# A nanobody against a SiaC family protein

The target is a SiaC family regulatory phosphoprotein domain-containing protein from unclassified Candidatus Cloacimonadota.

Target sequence, possibly one domain of the protein: MEPYILTATKYTPYIELDLNMGTLKIIGDSYPENALELYQPLFTKIDVYFAEKIQILDIYLQIDYLNTSSSKMLIDFFTKLSEYFDKGNQISAIWKYPEDDEDYREQCMMFLEEAHFPYQLVGSAY

Starting nanobody, numbered sequentially rather than by an antibody scheme: QVQLVESGGGLVQAGGSLRLSCAASGSIPSIFRRGWYRQAPGKQRELVAAISYSGATVYADSVKGRFTLSRDNAKNTVYLQMNSLKPEDTAVYYCNVVTDDAYWGQGTQVTVSS

The predicted pose of the binder on its target:
Amino acid sequence: MEPYILTATKYTPYIELDLNMGTLKIIGDSYPENALELYQPLFTKIDVYFAEKIQILDIYLQIDYLNTSSSKMLIDFFTKLSEYFDKGNQISAIWKYPEDDEDYREQCMMFLEEAHFPYQLVGSAY
Amino acid sequence: QVQLVESGGGLVQAGGSLRLSCAASGSIPSIFRRGWYRQAPGKQRELVAAISYSGATVYADSVKGRFTLSRDNAKNTVYLQMNSLKPEDTAVYYCNVVTDDAYWGQGTQVTVSS
Repeated sequence: MEPYILTATKYTPYIELDLNMGTLKIIGDSYPENALELYQPLFTKIDVYFAEKIQILDIYLQIDYLNTSSSKMLIDFFTKLSEYFDKGNQISAIWKYPEDDEDYREQCMMFLEEAHFPYQLVGSAY
Repeated sequence: QVQLVESGGGLVQAGGSLRLSCAASGSIPSIFRRGWYRQAPGKQRELVAAISYSGATVYADSVKGRFTLSRDNAKNTVYLQMNSLKPEDTAVYYCNVVTDDAYWGQGTQVTVSS
């Protein structure tokens, strides 16, 4: 099974889903014209991944900016991940954010505080 | 850069035991999980056991009850205790650390004779 990879653009993040390893990376800014078109193929693959048996998914996020439509997609995604976690899947997230950006840290927390799965919110000087 | 060194493989008769060790060194970023994969000839690499940073473990169904994963954080080492070994456990065993990237050891051969 080959990884699903989208290379970054000026407006969209790098996305790498490796289902053999159970890892997801989303790195970069997200302000696409069509957030559904960008994210729905990824979410469909993850729905299939969790459909048959208990799985592992480690989710690495390093996103500096999310437009409103991307934020809505991510909220819906985290809700669905929490449902999968409640069924016994081993899901966790690490979200790396710029350590000097308190407003963004609070935004990250708003996504994560409703999550049922464990997470680490890591400030960094990048 | 993360370096992983496996040890403890070898030849053992069915029903026997082995203990694998994996020491990690270098600058290690935030860890999701550590564990062991294996690859038998002609097959794809498969998960054997993993332990998350919070201590939660997962085991492949084929090894549950026979293999035990543990860790020693002071030595930055994970262990795989393999009991009641079967010929189908024969494979190269790779330790693995998952962070923002995946790191692999060089592999250690485990051969279980009937």

All structures and binding outcomes here are computer predictions, not measurements.

## Arg33 in CDR1

The first mutant combines Arg33→Leu and Ala56→Asn. In the parent, the best design so far, Arg33 forms a salt bridge with target Asp58, hydrogen-bonds to the target's Met21 backbone and lies against its Ile56. The binder's Ala56 only grazes target Gln90.

With these substitutions, predicted binding is severely impaired, and no reliable pose emerges. Leucine can make neither of arginine's polar bonds, a plausible cause, though Asn56 may contribute.

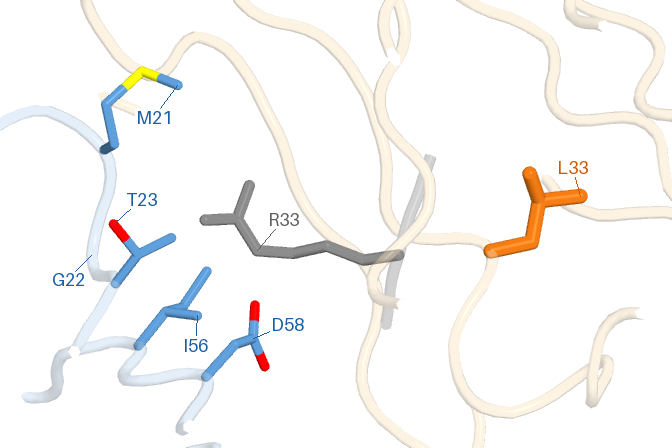
Arg33→Leu near target Met21, Ile56 and Asp58, with the old side chain gray, the new one orange and target residues blue. Throughout, dashed lines are the polar contacts of just the one model drawn; a bond that most other predictions lack is treated as absent in the text.

Arg33→Lys keeps the positive charge facing target Asp58. It comes with Thr57→Val, at a CDR2 residue that brushes target Gln90.

The pair likely makes a much looser binder than the parent, again without a dependable pose. Charge alone may be insufficient, since lysine lacks the branched guanidinium group that lets arginine bond to several partners at once.

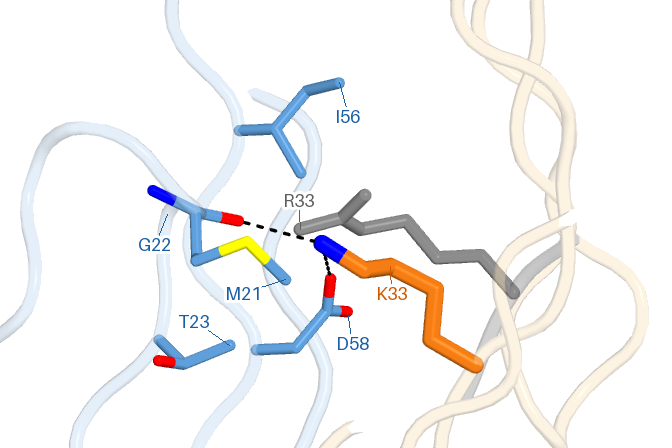
Arg33→Lys beside target Met21, Ile56 and Asp58.

Next come Ser30→Gly, Arg33→Met and Ala56→Gly. Besides the arginine's bonds, these affect Ser30's faint contacts with target Ile94, Gln120 and Val122, and Ala56's with target Gln90.

This mutant is predicted to underperform the parent by a wide margin. The pose shifts, Gly30 and Met33 find no stable partners, and the binder's Arg34 bonds to the target backbone at Met21 and Gly22. All three replacements of Arg33 fare badly, suggesting it anchors the pose, although none is tested alone.

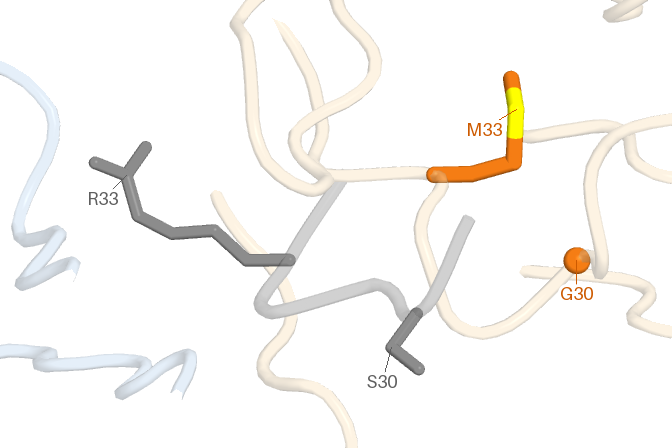
Arg33→Met and Ser30→Gly, with the old binder laid onto the new pose and no target residue near enough to draw.

## CDR3 and Phe32

Val98→Glu, Asp100→Glu and Ala102→Val all fall in CDR3. Val98 lightly touches target Met21, Thr23 and Asp58, and Ala102 grazes the same methionine. Asp100 rests on target Tyr60 and hydrogen-bonds through its backbone to target Lys25.

The modelled binder is greatly weakened relative to the parent. Glu98 and Glu100 form salt bridges with target Lys25 and Lys96 respectively, but Val102 has no lasting contact and the binder's Phe32 leaves target Ser92 and Ala93. The new charge pairs may come at the cost of the original packing.

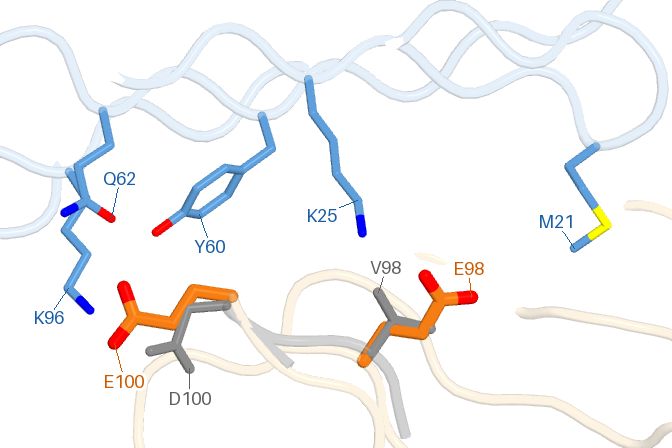
Asp100→Glu and Val98→Glu near target Lys25, Tyr60 and Lys96, with the old binder laid onto the new pose.

Phe32→Tyr and Asp100→Tyr change two residues that both touch target Tyr60. Phe32 also spreads across the target's strands, at Asp58, Ile59, Ser92, Ala93 and Ile94.

Binding is likely far looser than the parent's, and the complex cannot be placed with confidence. A buried hydroxyl at 32 or a bulky ring at 100 could be responsible.

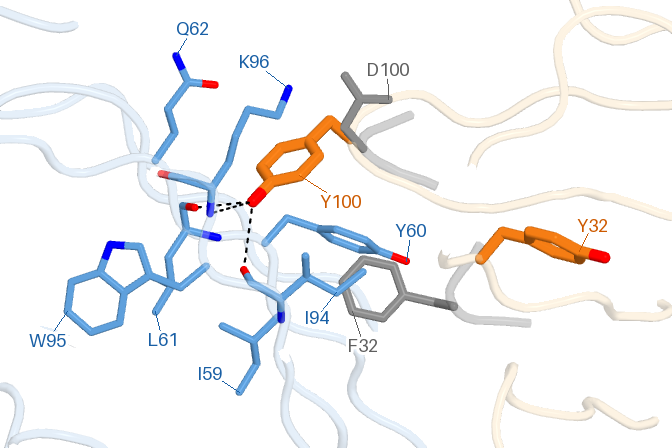
Asp100→Tyr and Phe32→Tyr near target Ile59, Tyr60, Ile94 and Lys96.

Asn96→Gln and Val98→Ala alter two binder residues that sit lightly against target Met21.

The mutant falls far short of the parent in predicted binding. Neither new residue holds a contact, the pose moves, and the binder's Phe32 loses target Ile59, Ser92 and Ala93. The old contacts seem too slight to explain this, so these residues may help shape CDR3.

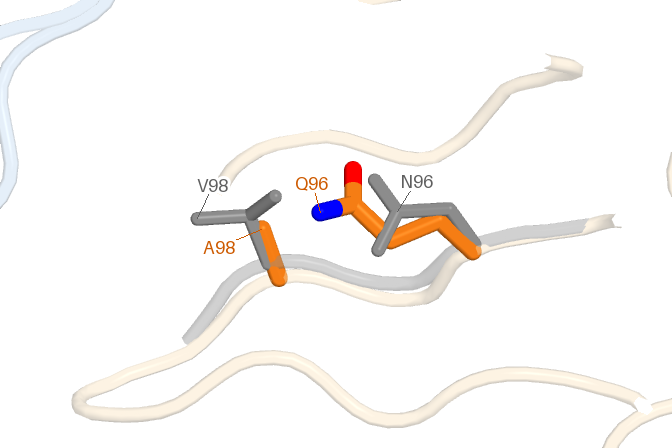
Val98→Ala and Asn96→Gln, with the old binder laid onto the new pose and no target residue within drawing range.

Phe32→Asp puts a charge where the ring covers the target's strands. Alongside it, Val58→Thr changes a CDR2 residue resting on target Ile56.

Predicted binding is impaired relative to the parent. Thr58 keeps that contact and adds a hydrogen bond to target Gln90, but Asp32 engages nothing consistently. A carboxylate probably suits neither the greasy patch nor the nearby target Asp58.

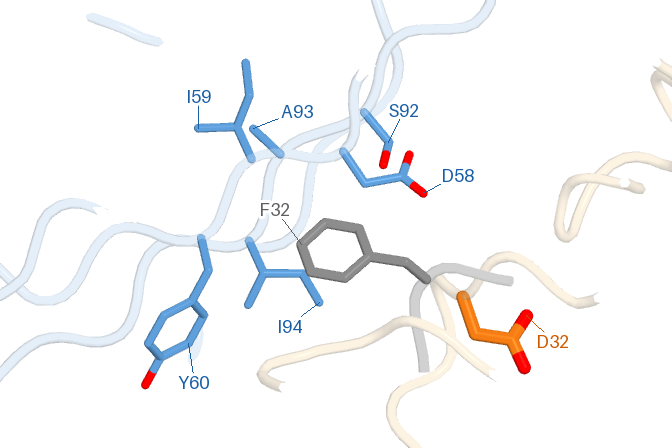
Phe32→Asp near target Asp58, Tyr60, Ser92 and Ile94.

Phe32→Ile, Asn96→Asp and Val98→Ile together replace the ring on the strands and both light CDR3 contacts near target Met21.

These likely loosen binding drastically compared with the parent, leaving no trustworthy pose. Isoleucine branches close to the backbone and may fit poorly at 32, but the CDR3 changes could equally be the cause.

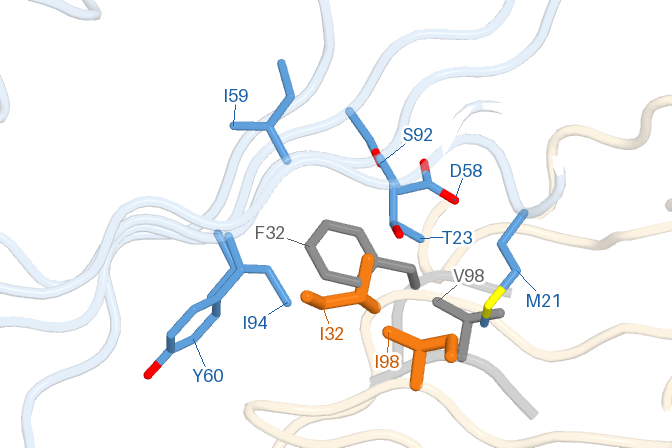
Phe32→Ile and Val98→Ile near target Met21, Asp58, Tyr60 and Ile94.

Asn96→Arg and Val98→Leu enlarge the same two CDR3 residues beside target Met21, this time leaving Phe32 alone.

The mutant is expected to trail the parent badly, and its placement is uncertain. With no contacts to read, crowding at the base of the loop is only a guess.

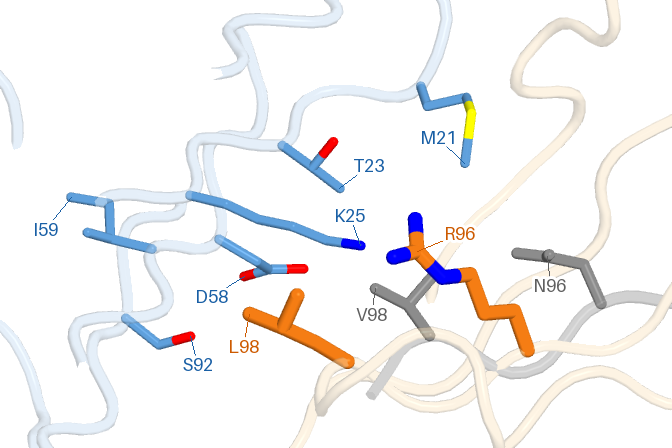
Val98→Leu and Asn96→Arg near target Met21, Thr23 and Asp58.

## Tyr53, Asp101 and neighboring loop positions

Tyr53→Trp, Val98→Leu and Asp101→Ser come next. Tyr53 lies against target Gln120, Val98 grazes the region around target Met21, and Asp101 forms a salt bridge with target Lys25.

Computed binding is weaker than the parent's. Trp53 hydrogen-bonds to target Ser92 and covers target residues 92–94 and 118–120, while Leu98 only brushes Met21 and Ser101 loses the bridge. The binder's Phe32 gives up target Ser92 and Ala93, so the larger ring may be displacing its neighbor.

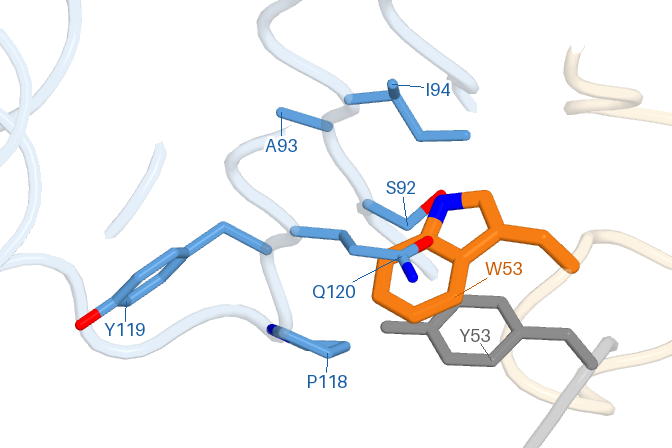
Tyr53→Trp against target Ser92, Ile94, Pro118 and Gln120.

Phe32→Leu trims the side chain on the target's strands, while Asp101→Arg reverses the charge paired with target Lys25.

The result is likely a looser binder than the parent. In a shifted pose, Leu32 touches target Ser92, Ile94 and Gln120, and Arg101 merely skims Ile94. Repulsion from Lys25 is a reasonable suspect, though the two effects cannot be separated.

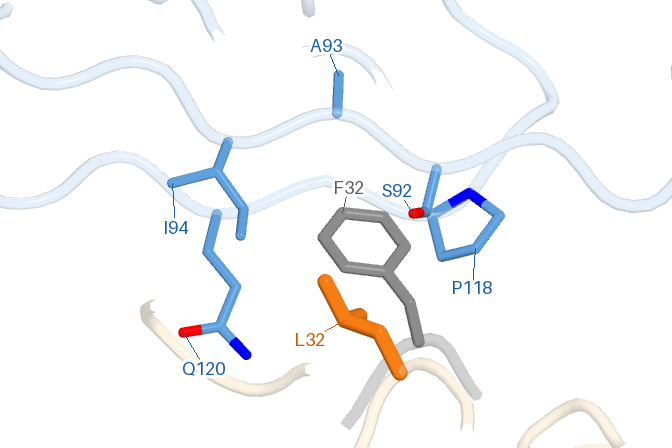
Phe32→Leu near target Ser92, Ile94 and Gln120, with the old binder laid onto the new pose.

Ala56→Gln is a lone substitution at the binder residue that grazes target Gln90.

This mutant roughly matches the parent in predicted binding and is not kept. Glutamine makes the same marginal contact, suggesting that its extra length mostly meets solvent.

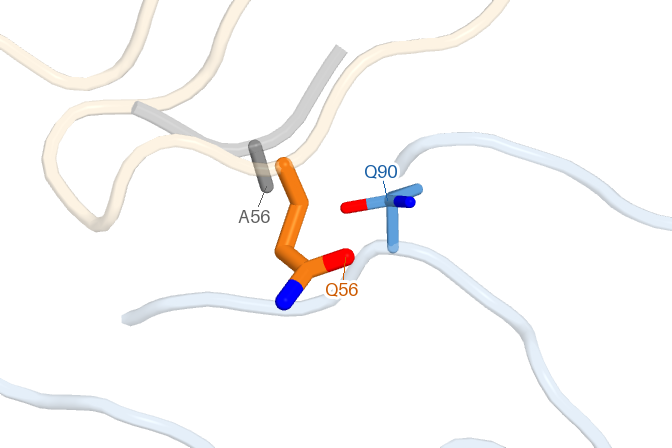
Ala56→Gln beside target Gln90.

## Positions 102 and 58

Ala102→Leu also comes alone. The alanine just reaches target Met21, which the binder's framework residues Tyr37 and Trp104 already contact.

Predicted binding improves, and this mutant becomes the parent. Leu102 now sits firmly against Met21. The longer hydrophobic side chain probably buries more of the methionine, which the shorter valine, in its triple mutant, does not steadily reach.

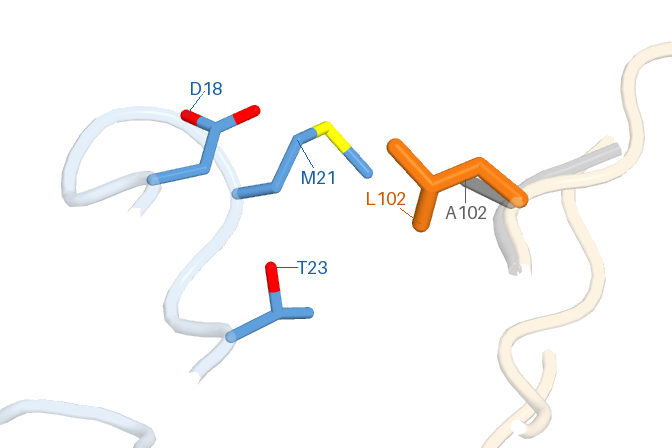
Ala102→Leu near target Asp18, Met21 and Thr23.

Val58→Leu and Leu102→His change the binder's contacts with target Ile56 and Met21, respectively.

The pair likely loosens binding relative to the new parent. Leu58 still meets Ile56, and His102 touches both Met21 and target Thr23. The contacts do not explain the decline, though a polar ring may be a poorer partner for methionine.

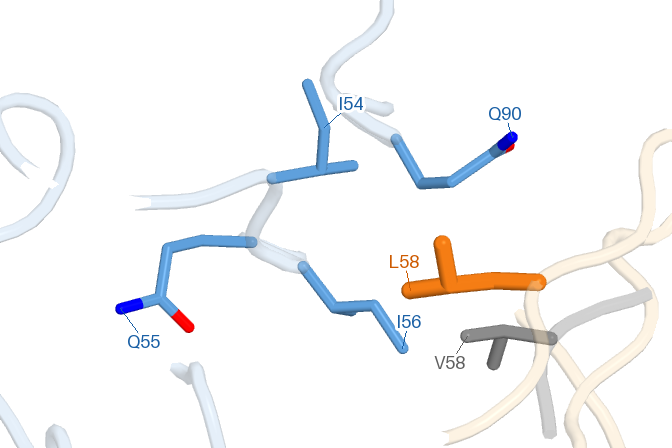
Val58→Leu near target Ile54, Ile56 and Gln90.

## Across the CDRs

Val58→Met and Asp100→Glu lengthen two side chains. Val58 touches only target Ile56, while Asp100 lies on target Tyr60 and bonds through its backbone to target Lys25.

This mutant is predicted to outperform the parent and takes its place. Met58 spans target Ile54, Gln55, Ile56 and Gln90. Glu100 keeps the old contacts and adds a hydrogen bond to Tyr60, and the binder's Asp101 regains its salt bridge with Lys25. Extra reach may help at either position. Glu100 also appears in the much weaker CDR3 triple mutant, so its value seems to depend on its neighbors.

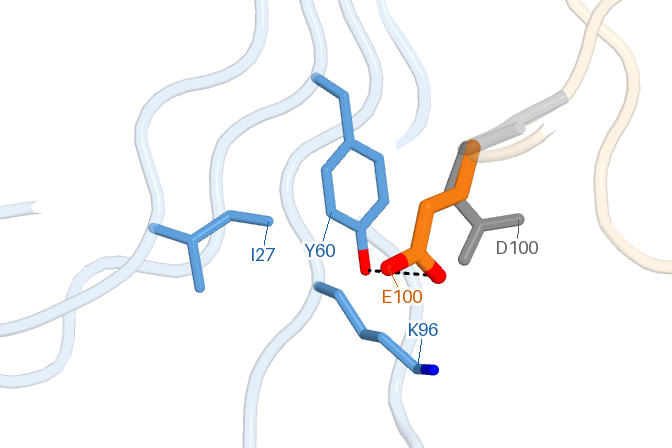
Asp100→Glu near target Ile27, Tyr60 and Lys96.

The next mutant carries Phe32→Leu, Tyr53→Phe and Met58→Val. Phe32 covers the strands, and Met58 lies along target residues 54–56 and Gln90. In this parent, Tyr53 contacts target Pro118 and Gln120 and hydrogen-bonds to the target's Tyr119 backbone.

Modelled binding improves, and all three substitutions carry forward. Leu32 holds target Asp58, Ser92, Ala93 and Ile94 but releases Ile59 and Tyr60. Phe53 loses the hydrogen bond yet rests on target Ser92 and residues 118–120. Val58 touches just Ile56, and the binder's Val98 and Glu100 settle against target Asp58 and Ile27, respectively.

The smaller residues at 32 and 53 may fit together better, though no substitution can be credited alone. Leucine's tolerance here also points to Arg101 as the likelier problem in their earlier pairing.

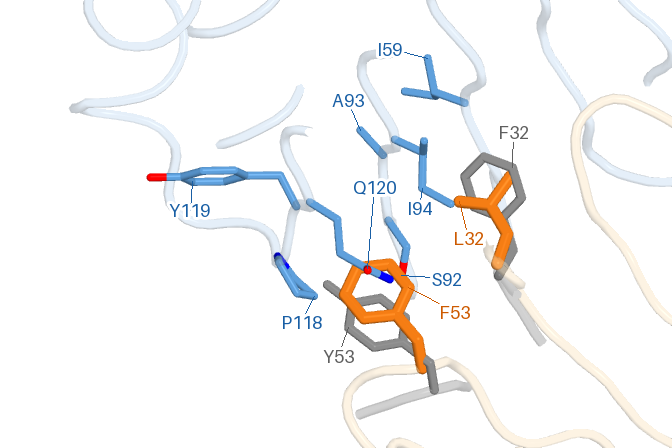
Phe32→Leu and Tyr53→Phe near target Ser92, Ile94, Pro118 and Gln120.

Ser52→Asn, Val98→Phe and Glu100→Lys alter a faint contact with target Ser92, the packing against target Asp58, and the residue hydrogen-bonded to target Tyr60.

Together they likely make a looser binder than the parent. Asn52 stays marginal, while Phe98 spreads over target Thr23, Lys25 and Asp58. Lys100 keeps its packing and backbone bond but loses the hydrogen bond to Tyr60. Positive charge near target Lys25 and Lys96 may be unwelcome, or the ring at 98 too large.

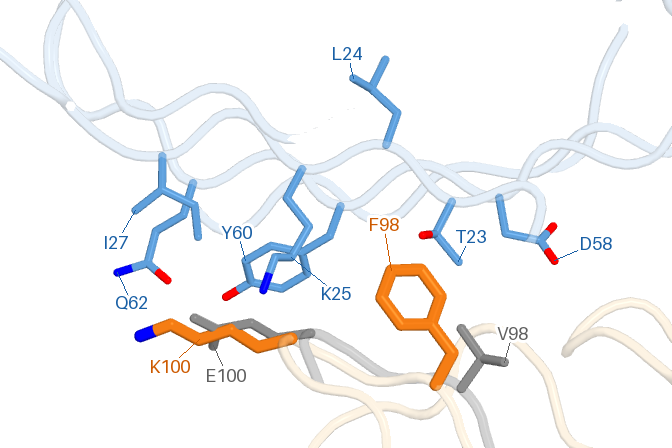
Glu100→Lys and Val98→Phe near target Thr23, Lys25, Asp58 and Tyr60.

## The whole interface

The best design overall carries Phe32→Leu, Tyr53→Phe, Asp100→Glu and Ala102→Leu. It is predicted to bind far better than the starting nanobody, with a confidently modelled interface.

Final sequence: QVQLVESGGGLVQAGGSLRLSCAASGSIPSILRRGWYRQAPGKQRELVAAISFSGATVYADSVKGRFTLSRDNAKNTVYLQMNSLKPEDTAVYYCNVVTEDLYWGQGTQVTVSS

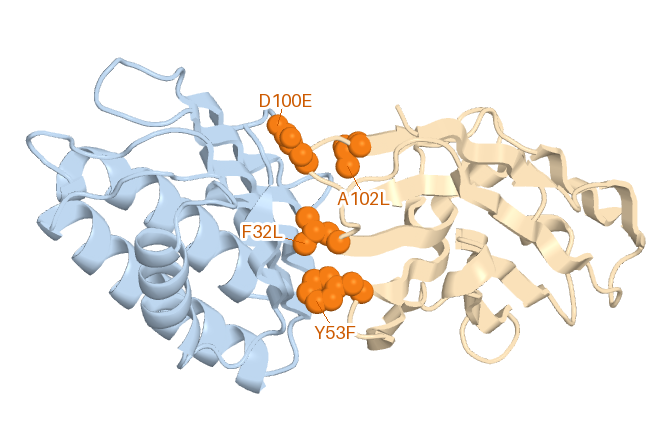
The final complex, with the target pale blue, the binder pale orange and side chains that differ from the start as orange spheres.

The predictions favor arginine at binder position 33, paired with target Asp58, and acidic residues at 100 and 101, where glutamate bonds to target Tyr60 and aspartate to target Lys25.

Around these, they favor moderately sized hydrophobic side chains. Leu102 joins Tyr37 and Trp104 around target Met21, and is the only gain traced to a single substitution. Leucine or phenylalanine at 32 covers target residues 92–94, Phe53 lies along target residues 118–120, and valine or methionine at 58 meets target Ile56. Binder position 56 accepts glutamine without benefit.

The changes to avoid are known only from combinations: replacing Arg33, disturbing Asn96 or Val98, putting aspartate, tyrosine or isoleucine at 32, and placing positive charge at 100 or 101. Bulky rings at 53 and 98 add contacts in mutants predicted to bind worse, so a close fit appears to matter more here than broad coverage.